# Tuning a minibinder against antitoxin VapB32

The target is antitoxin VapB32: MRTTLNIDDTLLRRAAALTGVDEKTSLVRLGLEALVAKESARRLANLAGTEKRLLPIPRRRSAGPA

Starting binder: SFHERFIEMLELIIEIFEYGAAEDDIDLVLKILDQMLKAYRNNKRVRRLIKKAQDAIRDFAEARKNAEDGKDAKKIKKFKKKILKYARAILRAL

Computed backbone of the complex, before any changes:
């Protein structure tokens, strides 16, 4: 799919400096990949923490959100 | 059902490793796979696939921890492919 985007130049330059990747298309792909991985991990943690049948006995609140 | 919950969790695990697992994610994934081993104690095929996935995840984590230029990138990619292969195989077996 081909899409036109306006992207913050300061953010792109910072991302390029941190990653060593200069190509805008690659930076956008890397950013989207990081977002998907982060949100998938958040959703996985929520599923595991709220399913008591999957996590037999939470011993205390230090294992997750209070 | 716990079947449906494990399917949802496996799909999320696949996305995590496909797009870039953080270190804290690895510990969580290994714990969930341990719970699956208990849940599927009577299914030898599923248990074998889970153990292979866990081994590939541990190899991935080790390779990433010891990463140096170029060489370890190829090894990390190889173990990532194994993780995805076994996770998808578990989904097909469920």
């Amino acid at each position: 799919m081909r899409t036109t985007l306006n992207i913050d130049d300061t953010l792109l330059r910072r991302a390029a400096a941190l990653t060593g990747v200069d190509e805008k298309t690659s930076l956008v792909r890397l950013g989207l990949e990081a977002l998907v991985a982060k949100e998938s991990a958040r959703r996985l943690a929520n599923l595991a923490g709220t399913e008591k049948r999957l996590l037999p006995i939470p011993r205390r609140r230090s294992a997750g959100p209070a | 059902s716990f079947h449906e919950r494990f399917i949802e969790m496996l799909e999320l695990i696949i996305e995590i490793f496909e797009y870039g697992a953080a270190e804290d994610d690895i510990d969580l994934v290994l714990k969930i796979l341990d719970q699956m081993l208990k849940a599927y104690r009577n299914n030898k095929r599923v248990r074998r696939l889970i153990k292979k996935a866990q081994d590939a995840i541990r190899d991935f984590a080790e390779a990433r921890k010891n990463a140096e230029d170029g060489k370890d990138a190829k090894k990390i990619k190889k173990f990532k492919k194994k993780i995805l292969k076994y996770a998808r195989a578990i989904l097909r077996a469920l």

None of these binders has been made or tested, so every structure and binding effect here is a prediction.

## The first helix and the target's helical face

Problem: The starting design is the first reference. On binder helix 1, Leu12 touches target Ser40, Arg43 and Leu44, while Ile16 touches target Ser40, Ala41 and Leu44. What do Leu12Val and Ile16Trp do?

Solution: Predicted binding is greatly reduced, and no reliable bound arrangement emerges. Valine may leave a gap while tryptophan crowds the target helix, but their effects cannot be separated.

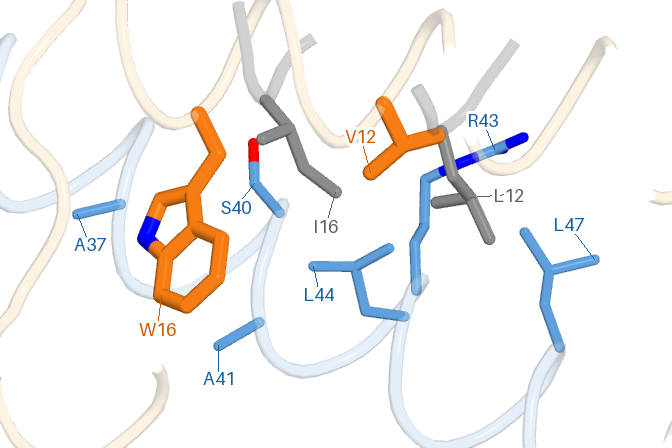
Leu12Val and Ile16Trp near target Ser40, Ala41, Arg43 and Leu44, with old side chains gray, new ones orange and target residues blue. Each close-up shows one of several predicted models, with close polar atoms joined by dashes; the description keeps to bonds found in a majority of the models.

Problem: Binder Arg5 rests against target Glu51, and binder Glu15 hydrogen-bonds to target Ser40. The binder's Phe2 and, on helix 3, Leu49 make no steady contact. How does a variant with Phe2Arg, Arg5Lys, Glu15Leu and Leu49Tyr fare?

Solution: Predicted affinity is higher, and this becomes the reference. Arg2 and Lys5 both form salt bridges with target Glu51, a plausible source of the gain, though no mutation is isolated. Leu15 grazes target Val36 and Ser40, and Tyr49 stays off the interface.

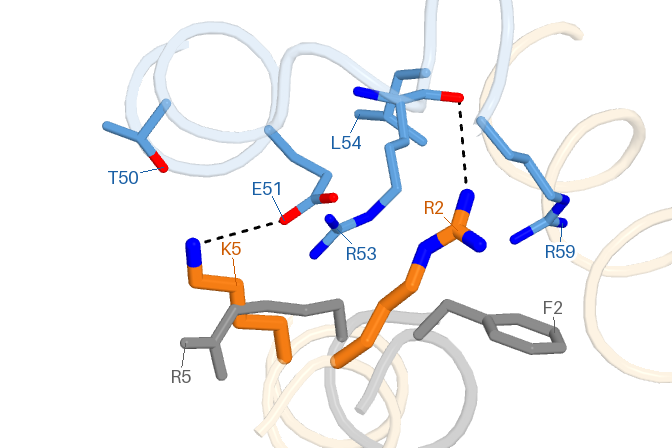
Arg5Lys and Phe2Arg near target Thr50, Glu51 and Arg53.

Problem: Binder Glu8 lies against target Leu47, while Ala39 on binder helix 2 has no steady partner. What follows from Glu8Thr and Ala39Ile?

Solution: The pair is computed to be favorable and is carried forward. Thr8 still meets target Leu47, perhaps suiting that nonpolar neighbor better than a charged group. Ile39 finds no partner, but binder Phe6, Ile32 and Gln35 now reach target Glu51, Leu54 and Arg53, respectively.

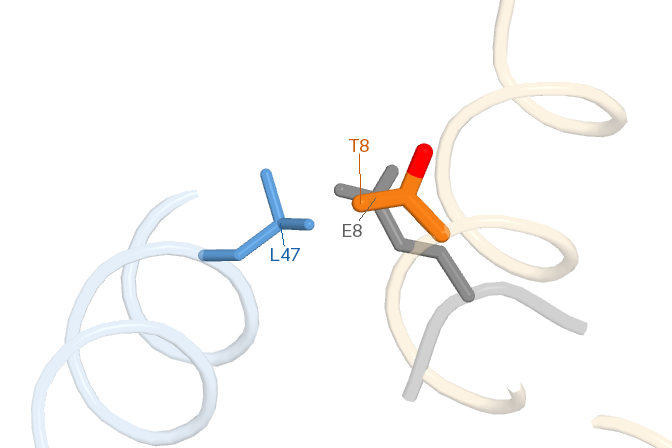
Glu8Thr beside target Leu47.

Problem: Binder Arg2 pairs with target Glu51 near the like-charged target Arg53, and binder Ile16 sits against target Ser40, Ala41 and Leu44. What about Arg2Lys with Ile16Tyr?

Solution: These mutations are predicted to destabilize the complex severely. Lys2 only brushes target Glu51, and Tyr16 keeps just target Ala41. The lost salt bridge and a poorly fitting ring may both contribute.

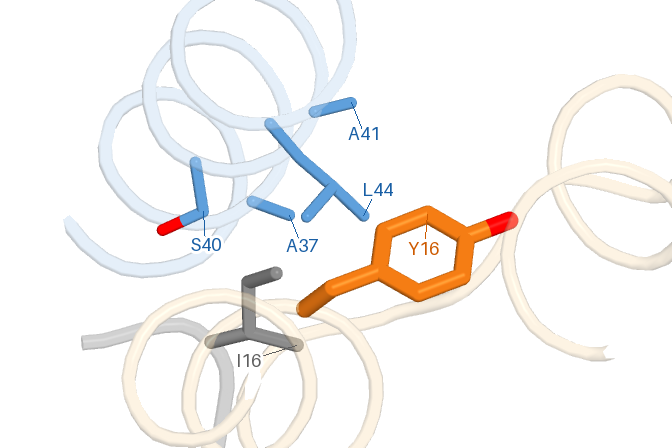
Ile16Tyr near target Ala37, Ser40, Ala41 and Leu44.

Problem: Beyond the same Ile16, binder loop residue Gly20 skims target Ala37. How do Ile16Arg and Gly20Ser compare with the reference?

Solution: Predicted affinity is lower. Ser20 skims the same alanine, but Arg16 holds only target Ser40, and binder Leu28 loses target Leu44. A long, charged side chain probably suits this largely nonpolar patch poorly.

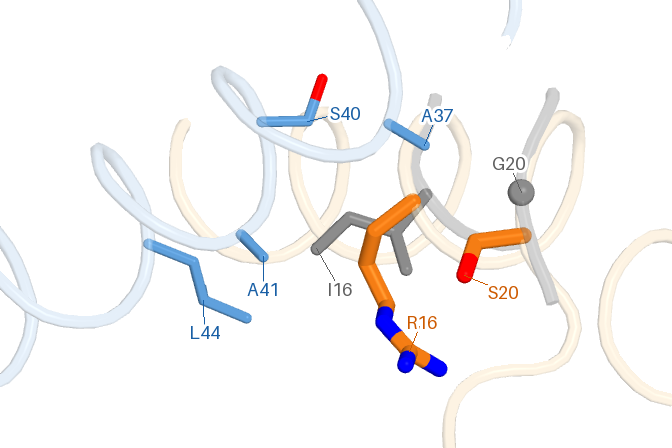
Ile16Arg and Gly20Ser near target Ala37, Ser40, Ala41 and Leu44.

## Around target Leu44 and Glu51

Problem: On binder helix 2, Leu28 touches target Leu44, Ala45 and Ala48, and Ile32 touches target Leu44 and Leu54. Binder Arg2 and Leu15 meet target Glu51 and Val36, respectively. What happens with Arg2Tyr, Leu15Ile, Leu28Glu and Ile32Phe?

Solution: The combination is computed to be highly unfavorable and yields no dependable model of the complex. Placing glutamate against nonpolar residues is one suspect, alongside the charge removed at position 2 and the bulk added at 32.

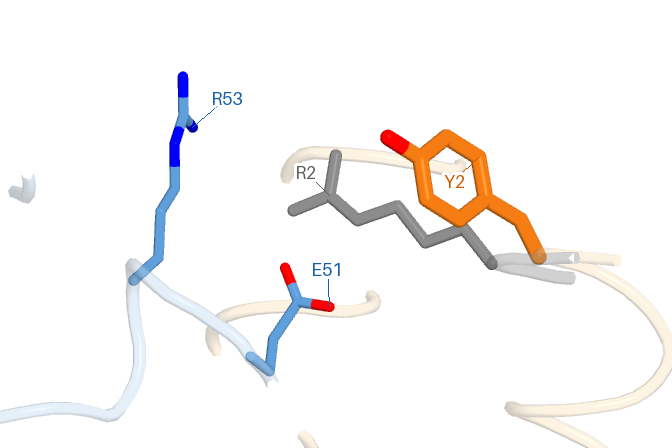
Arg2Tyr near target Glu51 and Arg53, with the variant overlaid on the reference pose.

Problem: Binder Met9, Leu12 and Ile13 surround target Leu44, while binder Thr8 and Met9 touch target Leu47. What do Thr8Ser, Met9His, Leu12Met and Ile13Ser bring?

Solution: Predicted binding is sharply reduced, and the binder's placement becomes uncertain. The more polar histidine and serines probably strip away nonpolar cover from the two target leucines.

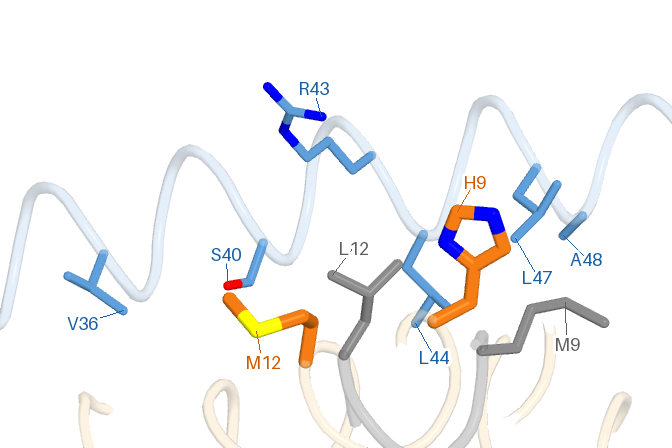
Leu12Met and Met9His near target Arg43, Leu44 and Leu47, with the variant overlaid on the reference pose.

Problem: Binder Arg2 and Phe6 both contact target Glu51. Binder Leu12 spans target Ser40, Arg43 and Leu44, and binder Leu15 meets target Val36. How do Arg2Asn, Phe6His, Leu12Asn and Leu15Val perform?

Solution: This variant has much lower predicted affinity. His6 hydrogen-bonds to target Glu51, but Asn2 hardly reaches it, and Asn12 and Val15 touch only target Ser40. The new bond seemingly cannot replace the lost salt bridge and nonpolar packing.

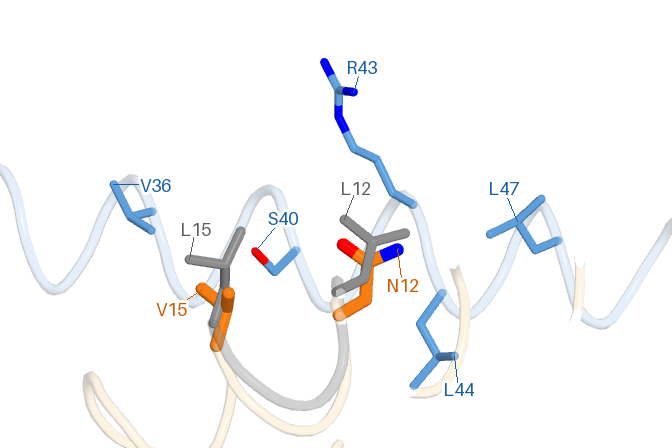
Leu12Asn and Leu15Val near target Val36, Ser40, Arg43 and Leu44.

Problem: Binder Phe6 leans on target Glu51, and binder Thr8 on target Leu47. What is the effect of Phe6Met and Thr8Ile?

Solution: Together they are predicted to destabilize the complex. Ile8 retains target Leu47, but Met6 makes only glancing contact with target Glu51, and binder Ile32 trades target Leu54 for Ala48. A large ring may fill position 6 better than a flexible chain.

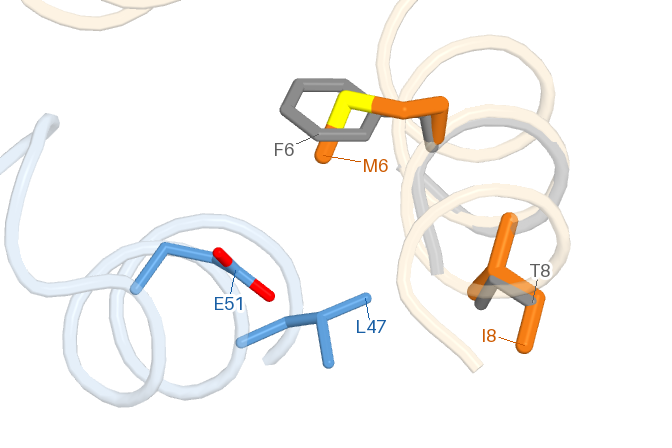
Thr8Ile and Phe6Met beside target Leu47 and Glu51.

Problem: Toward the end of binder helix 1, Leu15 touches target Val36, and Tyr19 touches target Glu33 and Val36. What comes of Leu15Ala and Tyr19Leu?

Solution: Predicted binding is reduced. Leu19 keeps both partners, whereas Ala15 leaves target Val36 and merely grazes target Ser40. The smaller side chains probably cover this edge less fully.

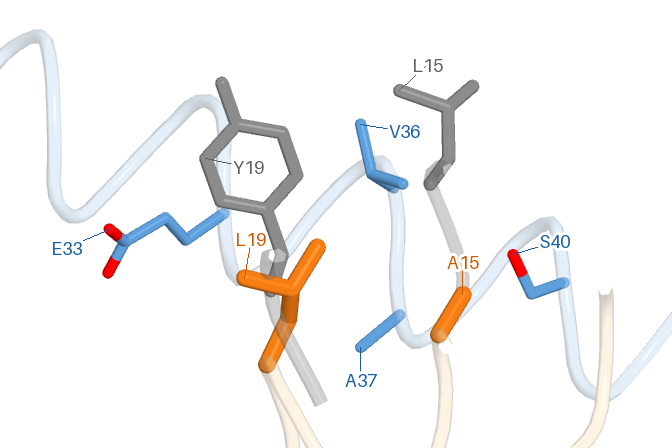
Tyr19Leu and Leu15Ala near target Glu33, Val36 and Ser40.

Problem: Binder Lys5 lies along target Leu47, hydrogen-bonds to target Thr50 and forms a salt bridge with target Glu51. Binder Leu12 adjoins target Leu44. What do Lys5Gln and Leu12Gly do?

Solution: The pair is computed to be strongly unfavorable, with no trustworthy bound structure. Glutamine cannot form a salt bridge, and glycine removes a side chain and tends to loosen helices, so either could be responsible.

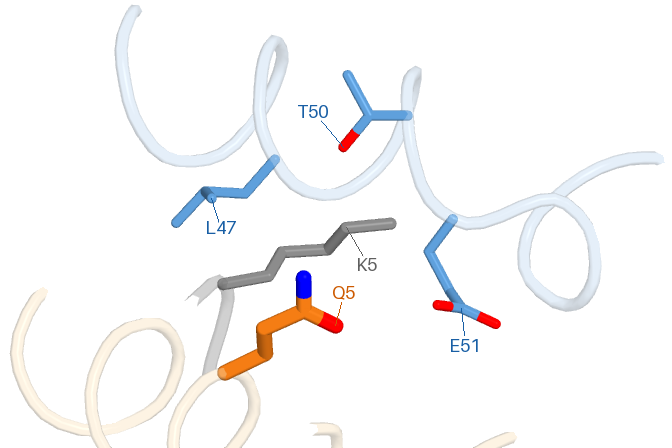
Lys5Gln near target Leu47, Thr50 and Glu51.

Problem: Binder Phe6 contacts target Glu51, and binder Ile16 contacts target Ser40, Ala41 and Leu44. How does Phe6Lys with Ile16His fare?

Solution: Predicted affinity is far lower, and the binder cannot be placed reliably. Every variant replacing Ile16 has fallen behind, suggesting that a compact nonpolar residue fits best, although each also carries another mutation.

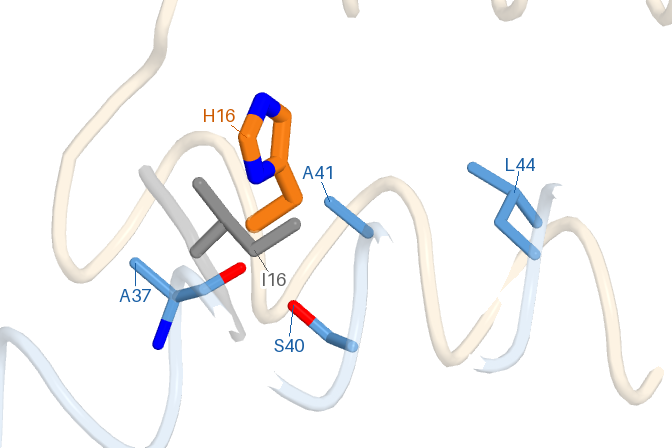
Ile16His near target Ala37, Ser40, Ala41 and Leu44.

## Target Arg43, Arg53 and the adjoining loop

Problem: Binder Gln35 touches target Arg53, while Ala87 on binder helix 4 has no steady contact. What about Gln35Ala and Ala87Ser?

Solution: Predicted binding is essentially unchanged, and the reference stays. Ala35 lightly brushes target Arg53 and Leu54, and Ser87 gains no partner. The glutamine's contact appears to contribute little.

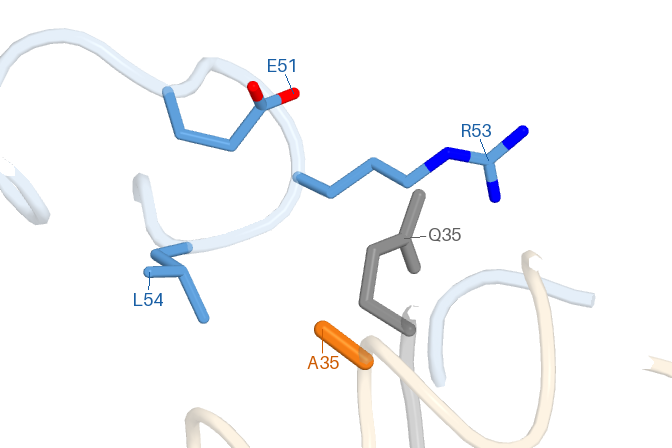
Gln35Ala near target Glu51, Arg53 and Leu54.

Problem: Binder Thr8, Leu12 and Leu15 count target Leu47, Leu44 and Val36 among their respective partners, and binder Val29 just reaches target Leu44. What results from Thr8Glu, Leu12Asp, Leu15Gln and Val29Ile?

Solution: The set is computed to be unfavorable. Yet binder Asp12 and Glu11 form salt bridges with target Arg43, and Glu8 shifts onto that arginine. Gln15 keeps target Val36, and Ile29 settles against target Leu44. These contacts alone do not explain the loss; removing water from the charged groups may cost more than the bridges repay.

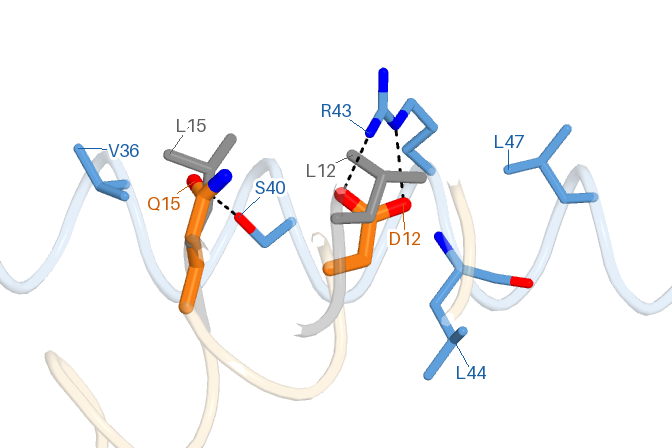
Leu12Asp and Leu15Gln near target Val36, Ser40, Arg43 and Leu44.

Problem: Binder Phe6 rests on target Glu51, and binder Gln35 on target Arg53. What happens with Phe6Tyr and Gln35Ala?

Solution: Predicted binding is improved, making this the reference. Tyr6 hydrogen-bonds to target Glu51 and lies against it and target Leu54, while Ala35 touches target Arg53. Binder Asp24 reaches target Ser62 and binder Asp25 pairs with target Arg60, though binder Arg2 loses its salt bridge. Since Gln35Ala earlier appeared in a neutral variant, tyrosine, which keeps the ring and adds a hydroxyl, is the likelier contributor.

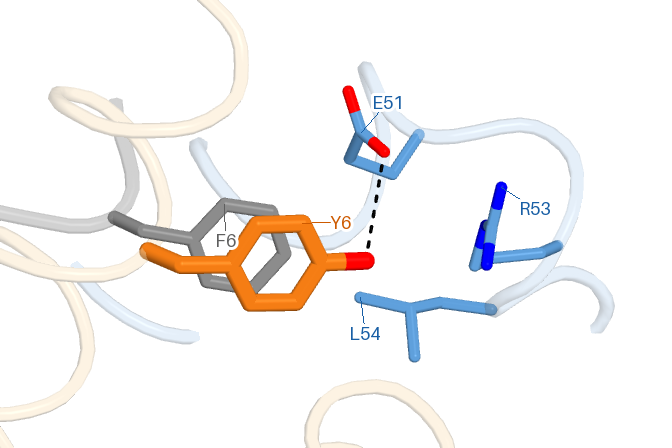
Phe6Tyr near target Glu51, Arg53 and Leu54.

Problem: Binder Leu28 now spans target Leu44, Ala45, Ala48, Ile57 and Pro58, and binder Ile39 touches target Arg53. How do Leu28Lys and Ile39Ala compare?

Solution: They are predicted to destabilize the complex. Lys28 retains only target Ala45, while Ala39 meets target Ile57 and shares a backbone hydrogen bond with it. Lysine probably gives up a nonpolar link between the target's helix and loop.

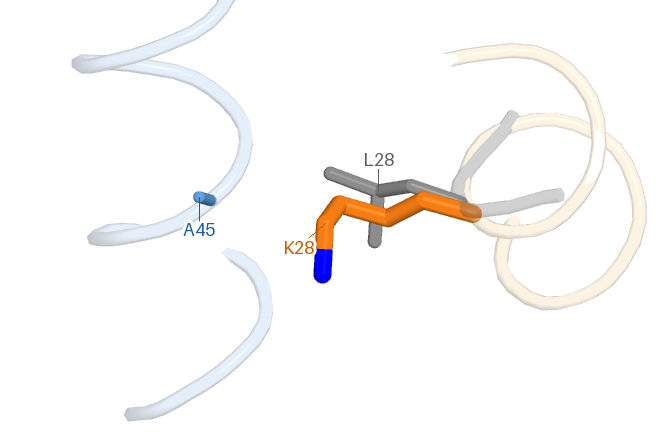
Leu28Lys beside target Ala45, with the reference binder overlaid on the new pose.

Problem: On binder helix 2, Asp27 touches target Pro58, Ile32 touches target Leu44 and Leu54, and Ile39 and, faintly, Lys38 meet target Arg53. What do Asp27Gly, Ile32Leu, Lys38Pro and Ile39Val do?

Solution: Predicted affinity is much lower. Leu32 keeps both partners and adds target Ala48, but Gly27 and Pro38 make no steady contact and Val39 scarcely reaches target Arg53. Binder Lys5 and Tyr6 also lose packing. Glycine and proline may unsettle the helix.

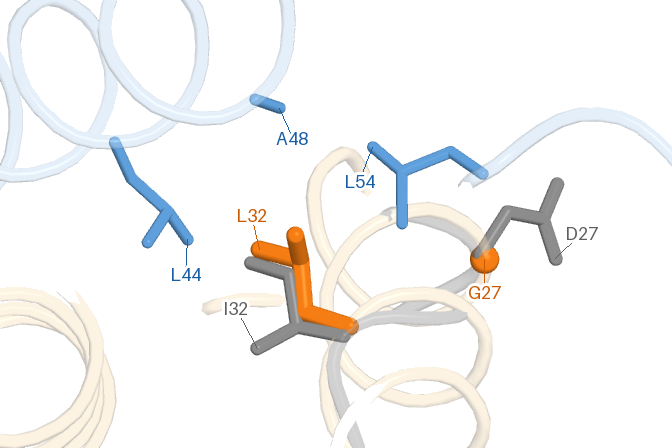
Ile32Leu and Asp27Gly with target Leu44, Ala48 and Leu54, the reference binder overlaid on the new pose.

## The whole interface

The best design carries Phe2Arg, Arg5Lys, Phe6Tyr, Glu8Thr, Glu15Leu, Gln35Ala, Ala39Ile and Leu49Tyr. Its predicted binding is greatly improved over the start, and its interface is modelled with confidence.

Final sequence: SRHEKYITMLELIILIFEYGAAEDDIDLVLKILDAMLKIYRNNKRVRRYIKKAQDAIRDFAEARKNAEDGKDAKKIKKFKKKILKYARAILRAL

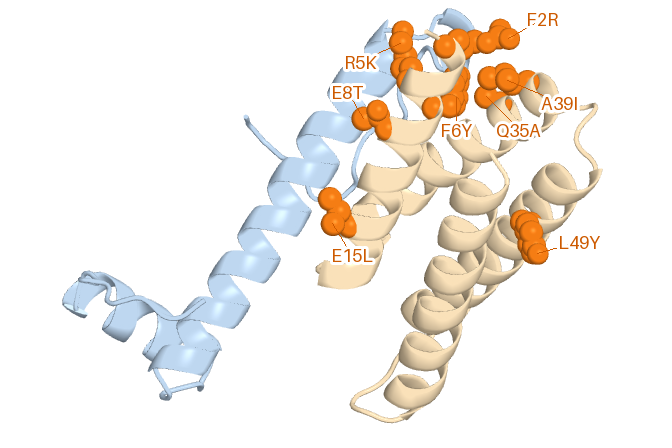
The final complex, with the target pale blue, the binder pale orange and side chains that differ from the start as orange spheres.

The predictions favor a nonpolar binder core around target Leu44, formed by Met9, Leu12, Ile13, Ile16, Leu28 and Ile32. Beside it, they favor binder Thr8 against target Leu47, and sizeable side chains such as binder Leu15 and Tyr19 over target Val36. Target Glu51 appears best served by a positive residue at binder position 5 and a hydrogen-bonding tyrosine ring at 6, while alanine suffices at 35.

Because the mutations come in groups, these preferences are inferences. The predictions argue against aromatic or charged residues at binder position 16, shrinking Leu12, adding polar groups to the core even when they form salt bridges, and putting glycine or proline in the contacting helices.